User: How does a small helical protein grip a surface where exposed aromatic rings sit among charged side chains? The target is large ribosomal subunit protein mL53 from Aspidochirotida.

Target sequence: MAKRAFEQVSLQFVKQIRLQFCPWEKSAKETRSFFSIIATNKVRETNPNCKFKTEVKHDGSTPQVLIEFDDGKKLLFKSEHLMCKEMVQKFTAIQQQKVAGAVNGGP

Starting binder, 73 residues: NPPGYSMHEFLMLADVNNDRFFREAERAGSPEDKREARQRFVRRAERLLERVVNPKVKEELRDFVRQLREAAQ

Modelled complex:
Amino acid sequence: MAKRAFEQVSLQFVKQIRLQFCPWEKSAKETRSFFSIIATNKVRETNPNCKFKTEVKHDGSTPQVLIEFDDGKKLLFKSEHLMCKEMVQKFTAIQQQKVAGAVNGGP
Amino acid sequence: NPPGYSMHEFLMLADVNNDRFFREAERAGSPEDKREARQRFVRRAERLLERVVNPKVKEELRDFVRQLREAAQ
């Protein structure tokens, strides 16, 4: 039940998502799962201009996800200690606030 | 728009199917076993990349897979 709620993920107002991780390390698992949820064709269709950039490391560095919105605001996940669903929920909350602001936030 | 192989499906297949494999290779500790495991993952990813239809997604995944290959040396 819970995972299906993320089918409504939207990239509206998202300029770029950058993911950095060491792919051969266990610590990257939740970061890879987050990537696979937000980068589906269905989700990409919500904003075809959003760019996905991956940086593959193998120097033992901890994983991170950097999300840049169209307004210049940035959201950084230090994803080593985060569950994928926590990241999706936080990202979605922020993204939805920007949608709400666009509807109600006229000058 | 015909259903193409999505990035989600590509990453899930390449990652989930190989998660146990990576853990076993890392536990083994042999540099050769680790390299072989990583190279097998990369070959699978390269085969799945060929099935990606969306050209923007394909280019992004091509760059990701290239980096994986370099890291698998």

Reply: It has to cover nonpolar surface without leaving polar groups buried and unpaired. All structures and outcomes here are computed, and none rests on a binding measurement. Each candidate is compared with the working design, the best so far.

User: What does leucine in place of the binder's Asn18 do?

Reply: Asn18, on the first helix, has no steady partner. Predicted binding is greatly improved, and this becomes the working design. Leu18 lies against the target's Arg32, probably covering its hydrocarbon stem, while the binder's Phe21 and Phe22 gain contacts along the target's Trp24 to Lys26 stretch.

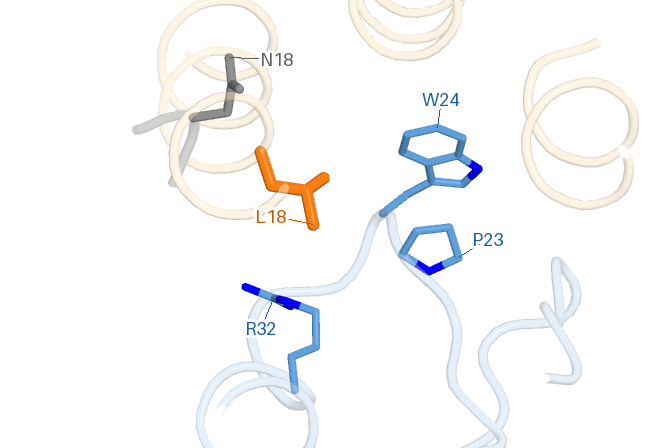
Leucine in place of Asn18 near the target's Pro23, Trp24 and Arg32, with the old side chain gray, the new orange and target residues blue. Dashes in these pictures mark polar contacts in a single prediction; only those that persist from model to model count as bonds in the text.

User: And alanine in place of Leu18?

Reply: Leu18 rests on the target's Arg32. The swap is predicted to be very damaging. Alanine only grazes that arginine, suggesting that the position needs reach as well as nonpolar character.

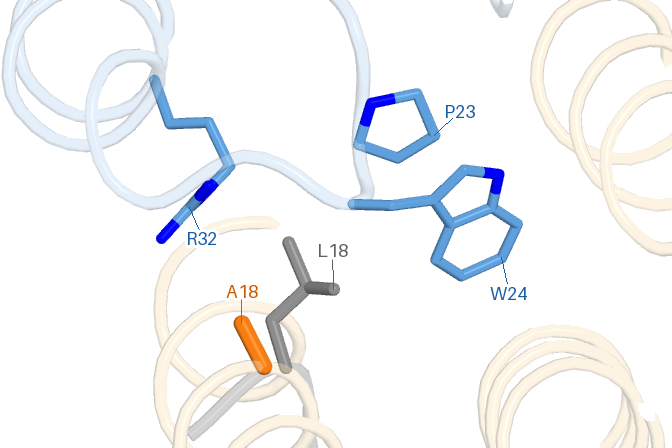
Alanine in place of Leu18, with the target's Pro23, Trp24 and Arg32.

User: What about glutamine in place of Met7, asparagine in place of Asp19, methionine in place of Phe64 and proline in place of Leu68?

Reply: On the target, Met7 touches Phe35, Ala39 and Phe52; Asp19 brushes Lys29; Phe64 covers Phe21, Thr54 and Val56; and Leu68 meets Pro23 and Val56. This is a far poorer predicted binder, with no reliable placement. Proline may disrupt the third helix, though no swap is isolated.

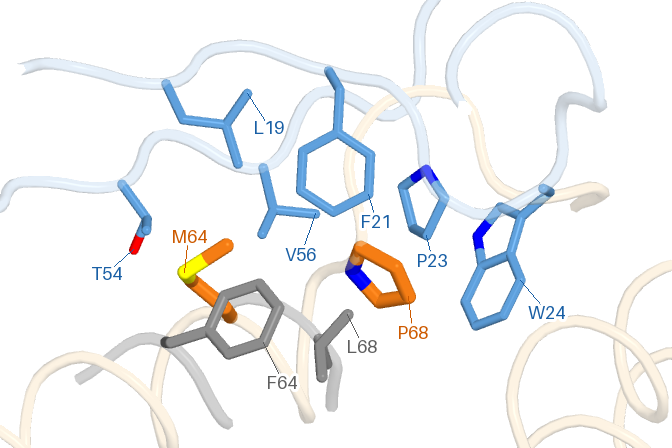
Methionine in place of Phe64 and proline in place of Leu68, overlaid on the earlier pose near the target's Phe21, Pro23, Thr54 and Val56.

User: Serine in place of His8, tyrosine in place of both Leu11 and Phe22, and serine in place of Gln67?

Reply: His8 hydrogen-bonds to the target's Ser36, Leu11 touches its Phe35 and Ser36, Phe22 lines its Trp24 to Lys26, and Gln67 bonds to its Thr54 and Val56 backbone. The set is computed to be strongly unfavorable. Both tyrosines gain hydrogen bonds, but Ser67 loses the backbone bonds, which may matter more.

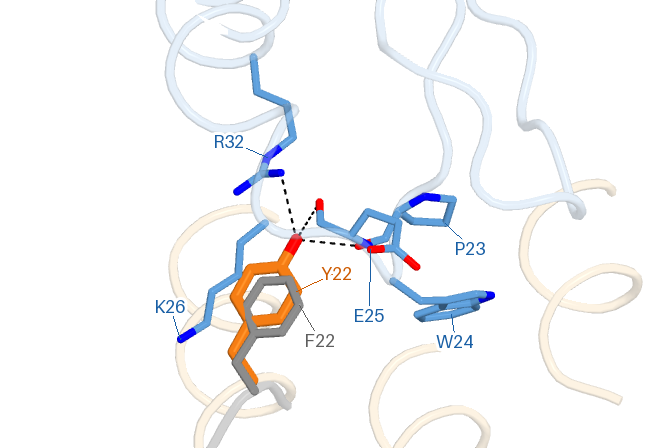
Tyrosine in place of Phe22, with the target's Pro23 to Lys26 and Arg32.

User: Take phenylalanine in place of Leu11, glutamate in place of Phe22, and glutamine in place of both Met12 and Ala72.

Reply: Leu11 meets the target's Phe35 and Ser36, Met12 skims that serine, and Phe22 and Ala72 touch its Trp24. The candidate underperforms badly in silico, and its pose is uncertain. Replacing a ring with a charge beside the tryptophan is one plausible cause.

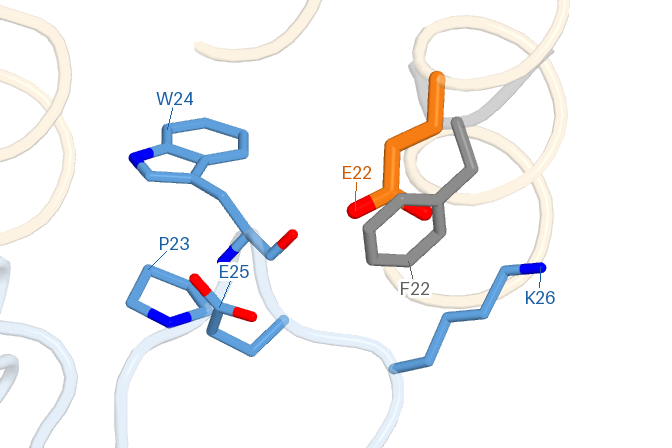
Glutamate in place of Phe22, with the target's Pro23, Trp24, Glu25 and Lys26.

User: How about glutamate in place of Asp15, asparagine in place of Leu18, lysine in place of Arg38 and aspartate in place of Asn54?

Reply: Asp15 forms a salt bridge with the target's Arg32, which Leu18 also touches. Arg38 lies against its Trp24, and Asn54 has no lasting contact. Predicted binding is sharply reduced. Glu15 pairs with the target's Lys29 and Arg32, and Asn18 gains hydrogen bonds, but these probably cannot replace leucine's nonpolar cover.

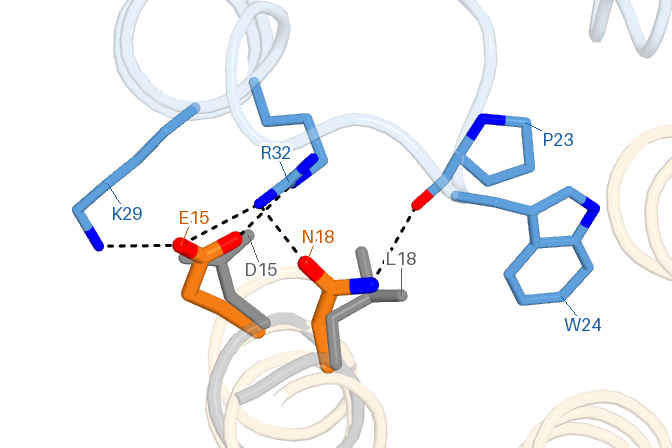
Asparagine in place of Leu18 and glutamate in place of Asp15, with the target's Pro23, Trp24, Lys29 and Arg32.

User: Consider glutamate in place of both Asp15 and Lys56, leucine in place of Phe21 and asparagine in place of Phe64.

Reply: Asp15 pairs with the target's Arg32, and Phe21 touches its Trp24. Lys56 bonds to its Pro48 backbone near the like-charged Arg44, while Phe64 covers its strand residues. The combination is predicted to be severely damaging, leaving no dependable pose. Polar Asn64 may suit that nonpolar patch poorly.

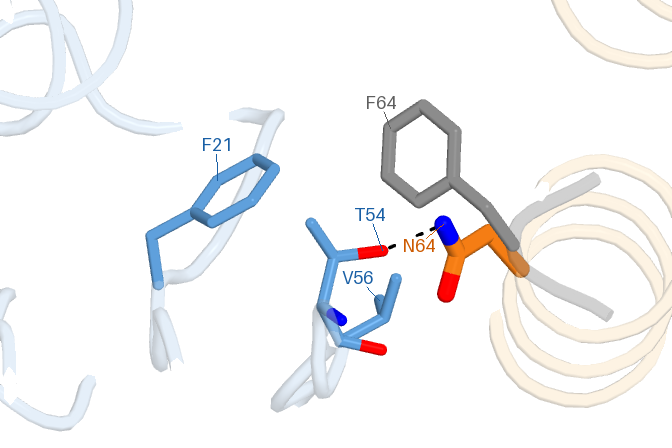
Asparagine in place of Phe64, with the target's Phe21, Thr54 and Val56.

User: And phenylalanine in place of Met7, lysine in place of Arg38, leucine in place of Phe64 and tyrosine in place of Leu68?

Reply: On the target, Met7 touches Phe35, Ala39 and Phe52; Arg38 meets Trp24; Phe64 covers Phe21, Thr54 and Val56; and Leu68 meets Pro23 and Val56. This is a much better predicted binder, and all four swaps enter the working design. Phe7 retains the target's Phe35 and Ala39, Leu64 only Thr54, and Tyr68 both of its predecessor's partners. Lys38 adds a salt bridge to the target's Asp59. That bridge or a better distribution of bulk could help, but the credit cannot be divided.

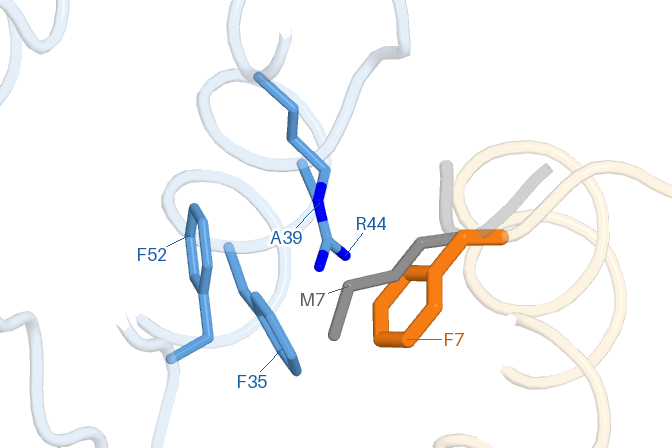
Phenylalanine in place of Met7, with the target's Phe35, Ala39, Arg44 and Phe52.

User: What of tyrosine in place of both Phe22 and Phe41, arginine in place of Glu60 and glycine in place of Ala71?

Reply: Phe22, Phe41 and Ala71 all touch the target's Trp24, and Glu60 pairs with its Arg44. Predicted binding is reduced. The tyrosines stay on the tryptophan, but Gly71 loses a backbone hydrogen bond to it, and Arg60 sets like charges together. Either could be costly.

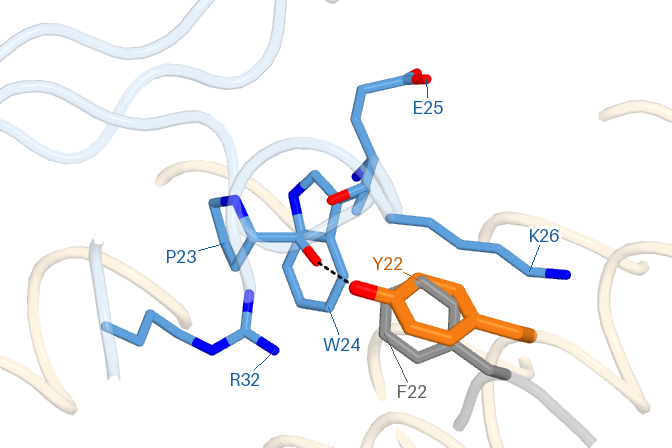
Tyrosine in place of Phe22, beside the target's Pro23 to Lys26 and Arg32.

User: Glutamate in place of Asp15, alone?

Reply: Asp15 leans on the target's Arg32 and forms a salt bridge with it. The swap is predicted to be tolerated, without gain, so aspartate stays. Glutamate keeps the same contacts, suggesting that either acid serves.

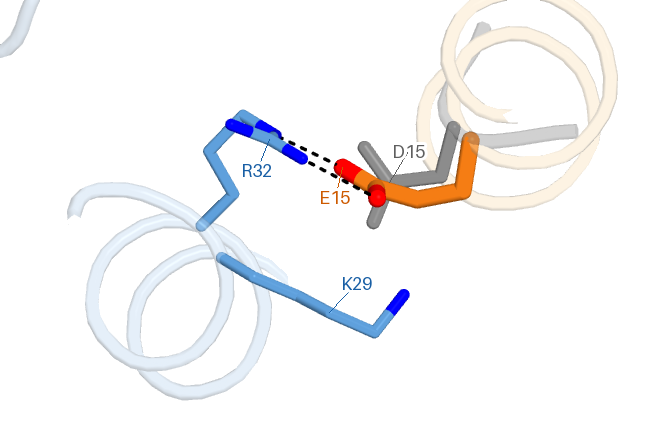
Glutamate in place of Asp15, with the target's Lys29 and Arg32.

User: Suppose glutamate in place of Asp15 comes with lysine in place of both Glu26 and Ala71, and methionine in place of Glu60.

Reply: Asp15 and Glu60 pair with the target's Arg32 and Arg44, Ala71 adjoins its Trp24, and Glu26 has no steady partner. In silico this underperforms by a wide margin, with no trustworthy pose. Since Glu15 alone is tolerated, crowding by Lys71 or losing the acid at 60 are likelier causes.

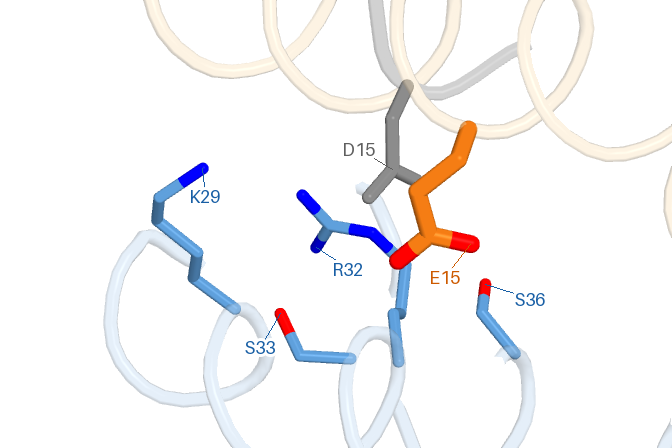
Glutamate in place of Asp15, overlaid on the earlier pose near the target's Lys29, Arg32, Ser33 and Ser36.

User: Tryptophan in place of Leu11, arginine in place of Phe41, tyrosine in place of Gln67 and glutamate in place of Ala72?

Reply: Leu11 touches the target's Phe35, Phe41 and Ala72 flank its Trp24, and Gln67 bonds to its strand backbone. These swaps are computed to be highly unfavorable, and the binder cannot be placed with confidence. Added bulk and charges around the tryptophan may both interfere.

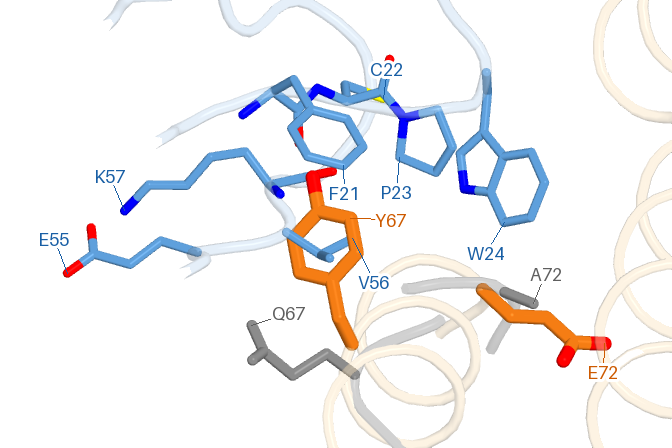
Tyrosine in place of Gln67 and glutamate in place of Ala72, overlaid on the earlier pose near the target's Pro23, Trp24, Glu55 and Val56.

User: What happens with tyrosine in place of both Glu26 and Phe41, glutamate in place of Lys38 and asparagine in place of Glu70?

Reply: Lys38 and Phe41 touch the target's Trp24, and Lys38 also pairs with its Asp59. Neither Glu26 nor Glu70 has a steady contact. Predicted binding is greatly reduced. Glu38 still meets the tryptophan but loses the salt bridge, so charge reversal is a reasonable suspect.

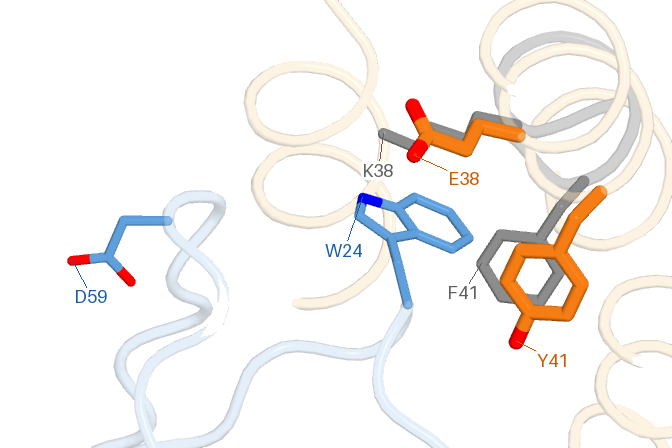
Glutamate in place of Lys38 and tyrosine in place of Phe41, with the target's Trp24 and Asp59.

User: And leucine in place of Phe41?

Reply: Phe41, on the second helix, rests against the target's Trp24. The result is a poorer predicted binder. Leucine still reaches the tryptophan, but the binder's Ala71 no longer nestles against it. A broad, flat ring probably fits there better.

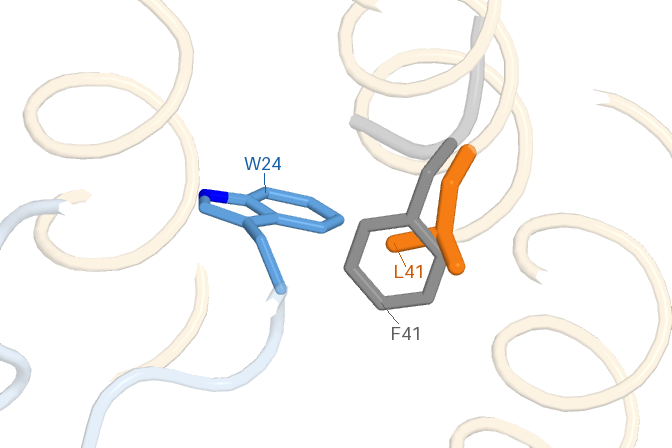
Leucine in place of Phe41, with the target's Trp24.

User: Take glutamine in place of both Leu11 and Glu60, leucine in place of Met12 and lysine in place of Ala71.

Reply: On the target, Leu11 meets Phe35, Met12 brushes Ser36, Glu60 pairs with Arg44, and Ala71 adjoins Trp24. The set is predicted to be very damaging, and no convincing pose emerges. Again, Lys71 and a lost acid at 60 coincide, so their effects remain entangled.

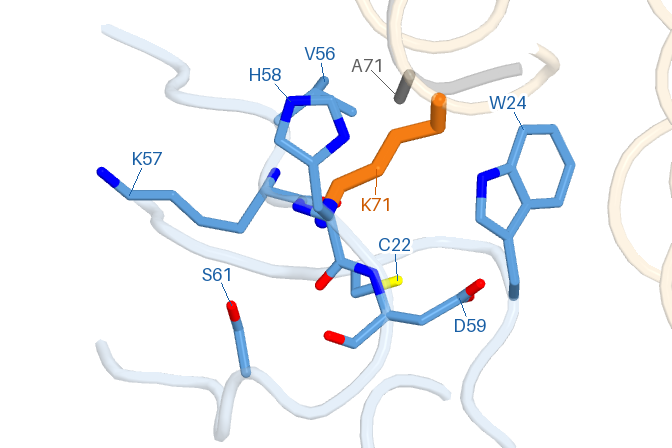
Lysine in place of Ala71, overlaid on the earlier pose near the target's Trp24, His58 and Asp59.

User: Arginine in place of Lys56?

Reply: The binder's Lys56 now has no steady target contact. Predicted binding is essentially unchanged, and lysine stays. Arginine keeps the charge and finds no partner either.

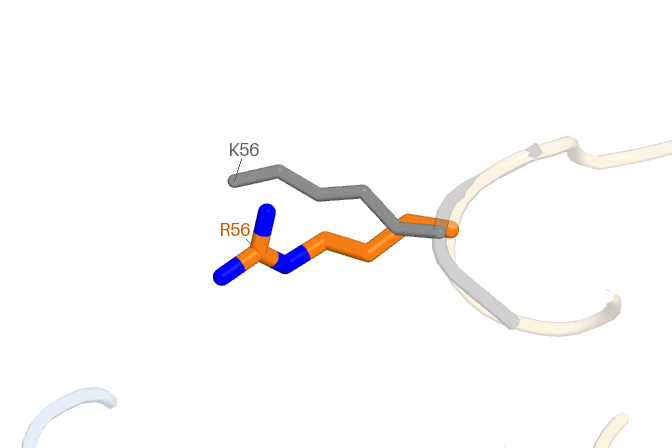
Arginine in place of Lys56, with no target residue near enough to draw.

User: Leucine in place of Asn17?

Reply: Asn17 has no lasting contact with the target. The swap is computed to be neutral and is not kept. Unlike neighboring Leu18, Leu17 finds no target surface to cover, which likely explains the difference.

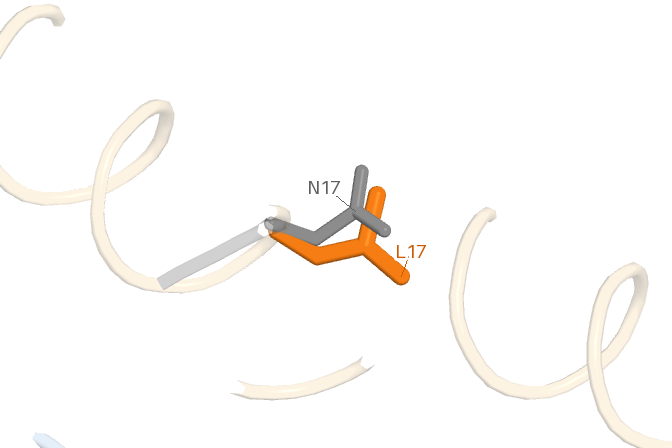
Leucine in place of Asn17, with no target residue close by.

User: What about phenylalanine in place of both Leu18 and Tyr68, leucine in place of Phe21 and glutamine in place of Glu26?

Reply: Leu18 now touches the target's Pro23, Trp24 and Arg32, Phe21 its Trp24, and Tyr68 its Pro23 and Val56. Glu26 has no regular partner. This is a much poorer predicted binder, with an unresolved pose. The contacting positions stay largely nonpolar, so shape may be the problem.

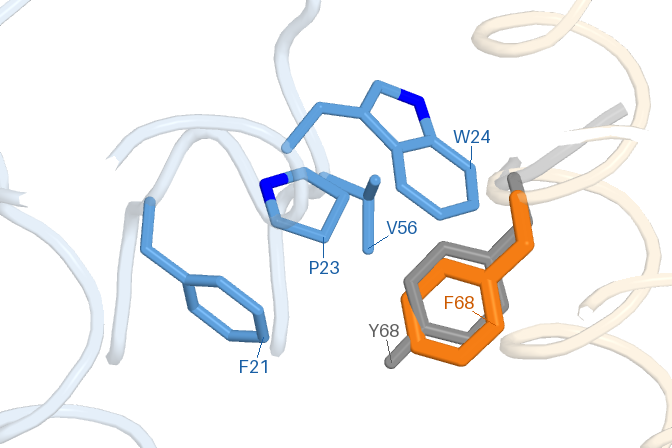
Phenylalanine in place of Tyr68, with the target's Phe21, Pro23, Trp24 and Val56.

User: Arginine in place of Gly29?

Reply: Gly29 sits in a binder loop with no steady target contact. The swap is predicted to be tolerated but brings no advantage, so glycine stays. Arginine likewise engages nothing on the target.

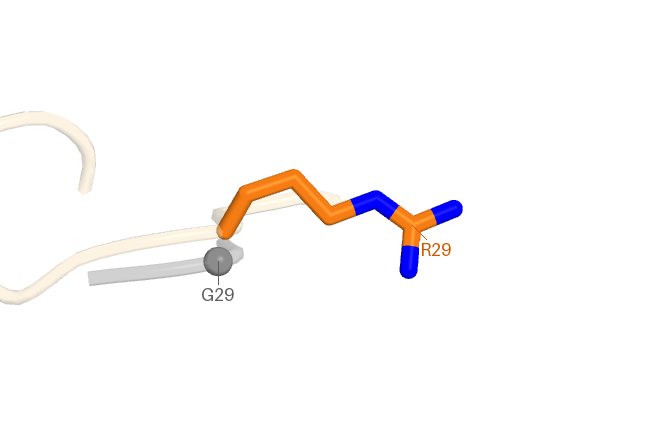
Arginine in place of Gly29, with no target residue within drawing range.

User: Which design is best overall, and what does this target want?

Reply: The best carries Phe7, Leu18, Lys38, Leu64 and Tyr68. Its modelled interface is confident, and its predicted binding is far better than the starting design's.

Final sequence: NPPGYSFHEFLMLADVNLDRFFREAERAGSPEDKREAKQRFVRRAERLLERVVNPKVKEELRDLVRQYREAAQ

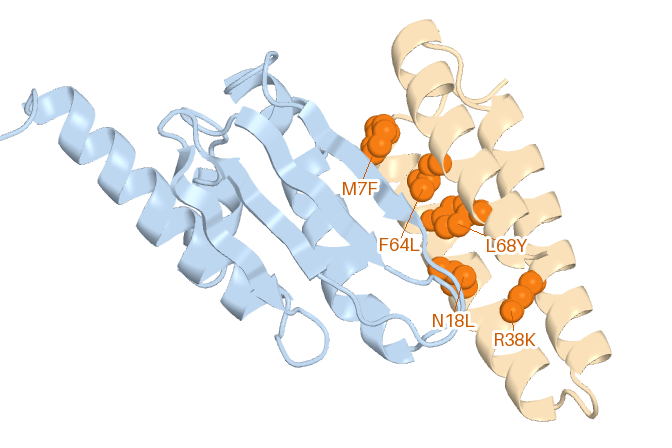
The final complex, with the target pale blue, the binder pale orange and side chains that differ from the start as orange spheres.

The predictions favor surrounding the target's Trp24 with binder rings at 21, 22 and 41, small alanines at 71 and 72, and leucine at 18, which also reaches the target's Arg32. Single swaps support Leu18 and Phe41 most directly.

The remaining preferences rest largely on contacts and combined swaps. The binder's Phe7 and Leu11 cover the target's Phe35, while Leu64 and Tyr68 cover its strand surface and Pro23. His8 and Gln67 supply hydrogen bonds to the target's backbone. The favored charges are complementary: either acid at 15 for the target's Arg32, glutamate at 60 for its Arg44, and lysine at 38 for its Asp59.

The predictions argue against a small or polar residue at 18 and leucine at 41. More tentatively, they disfavor reversed charges, proline in the third helix, and charged replacements for the nonpolar residues around the tryptophan. Swaps at 17, 29 and 56, which lack steady contacts, offer no predicted gain.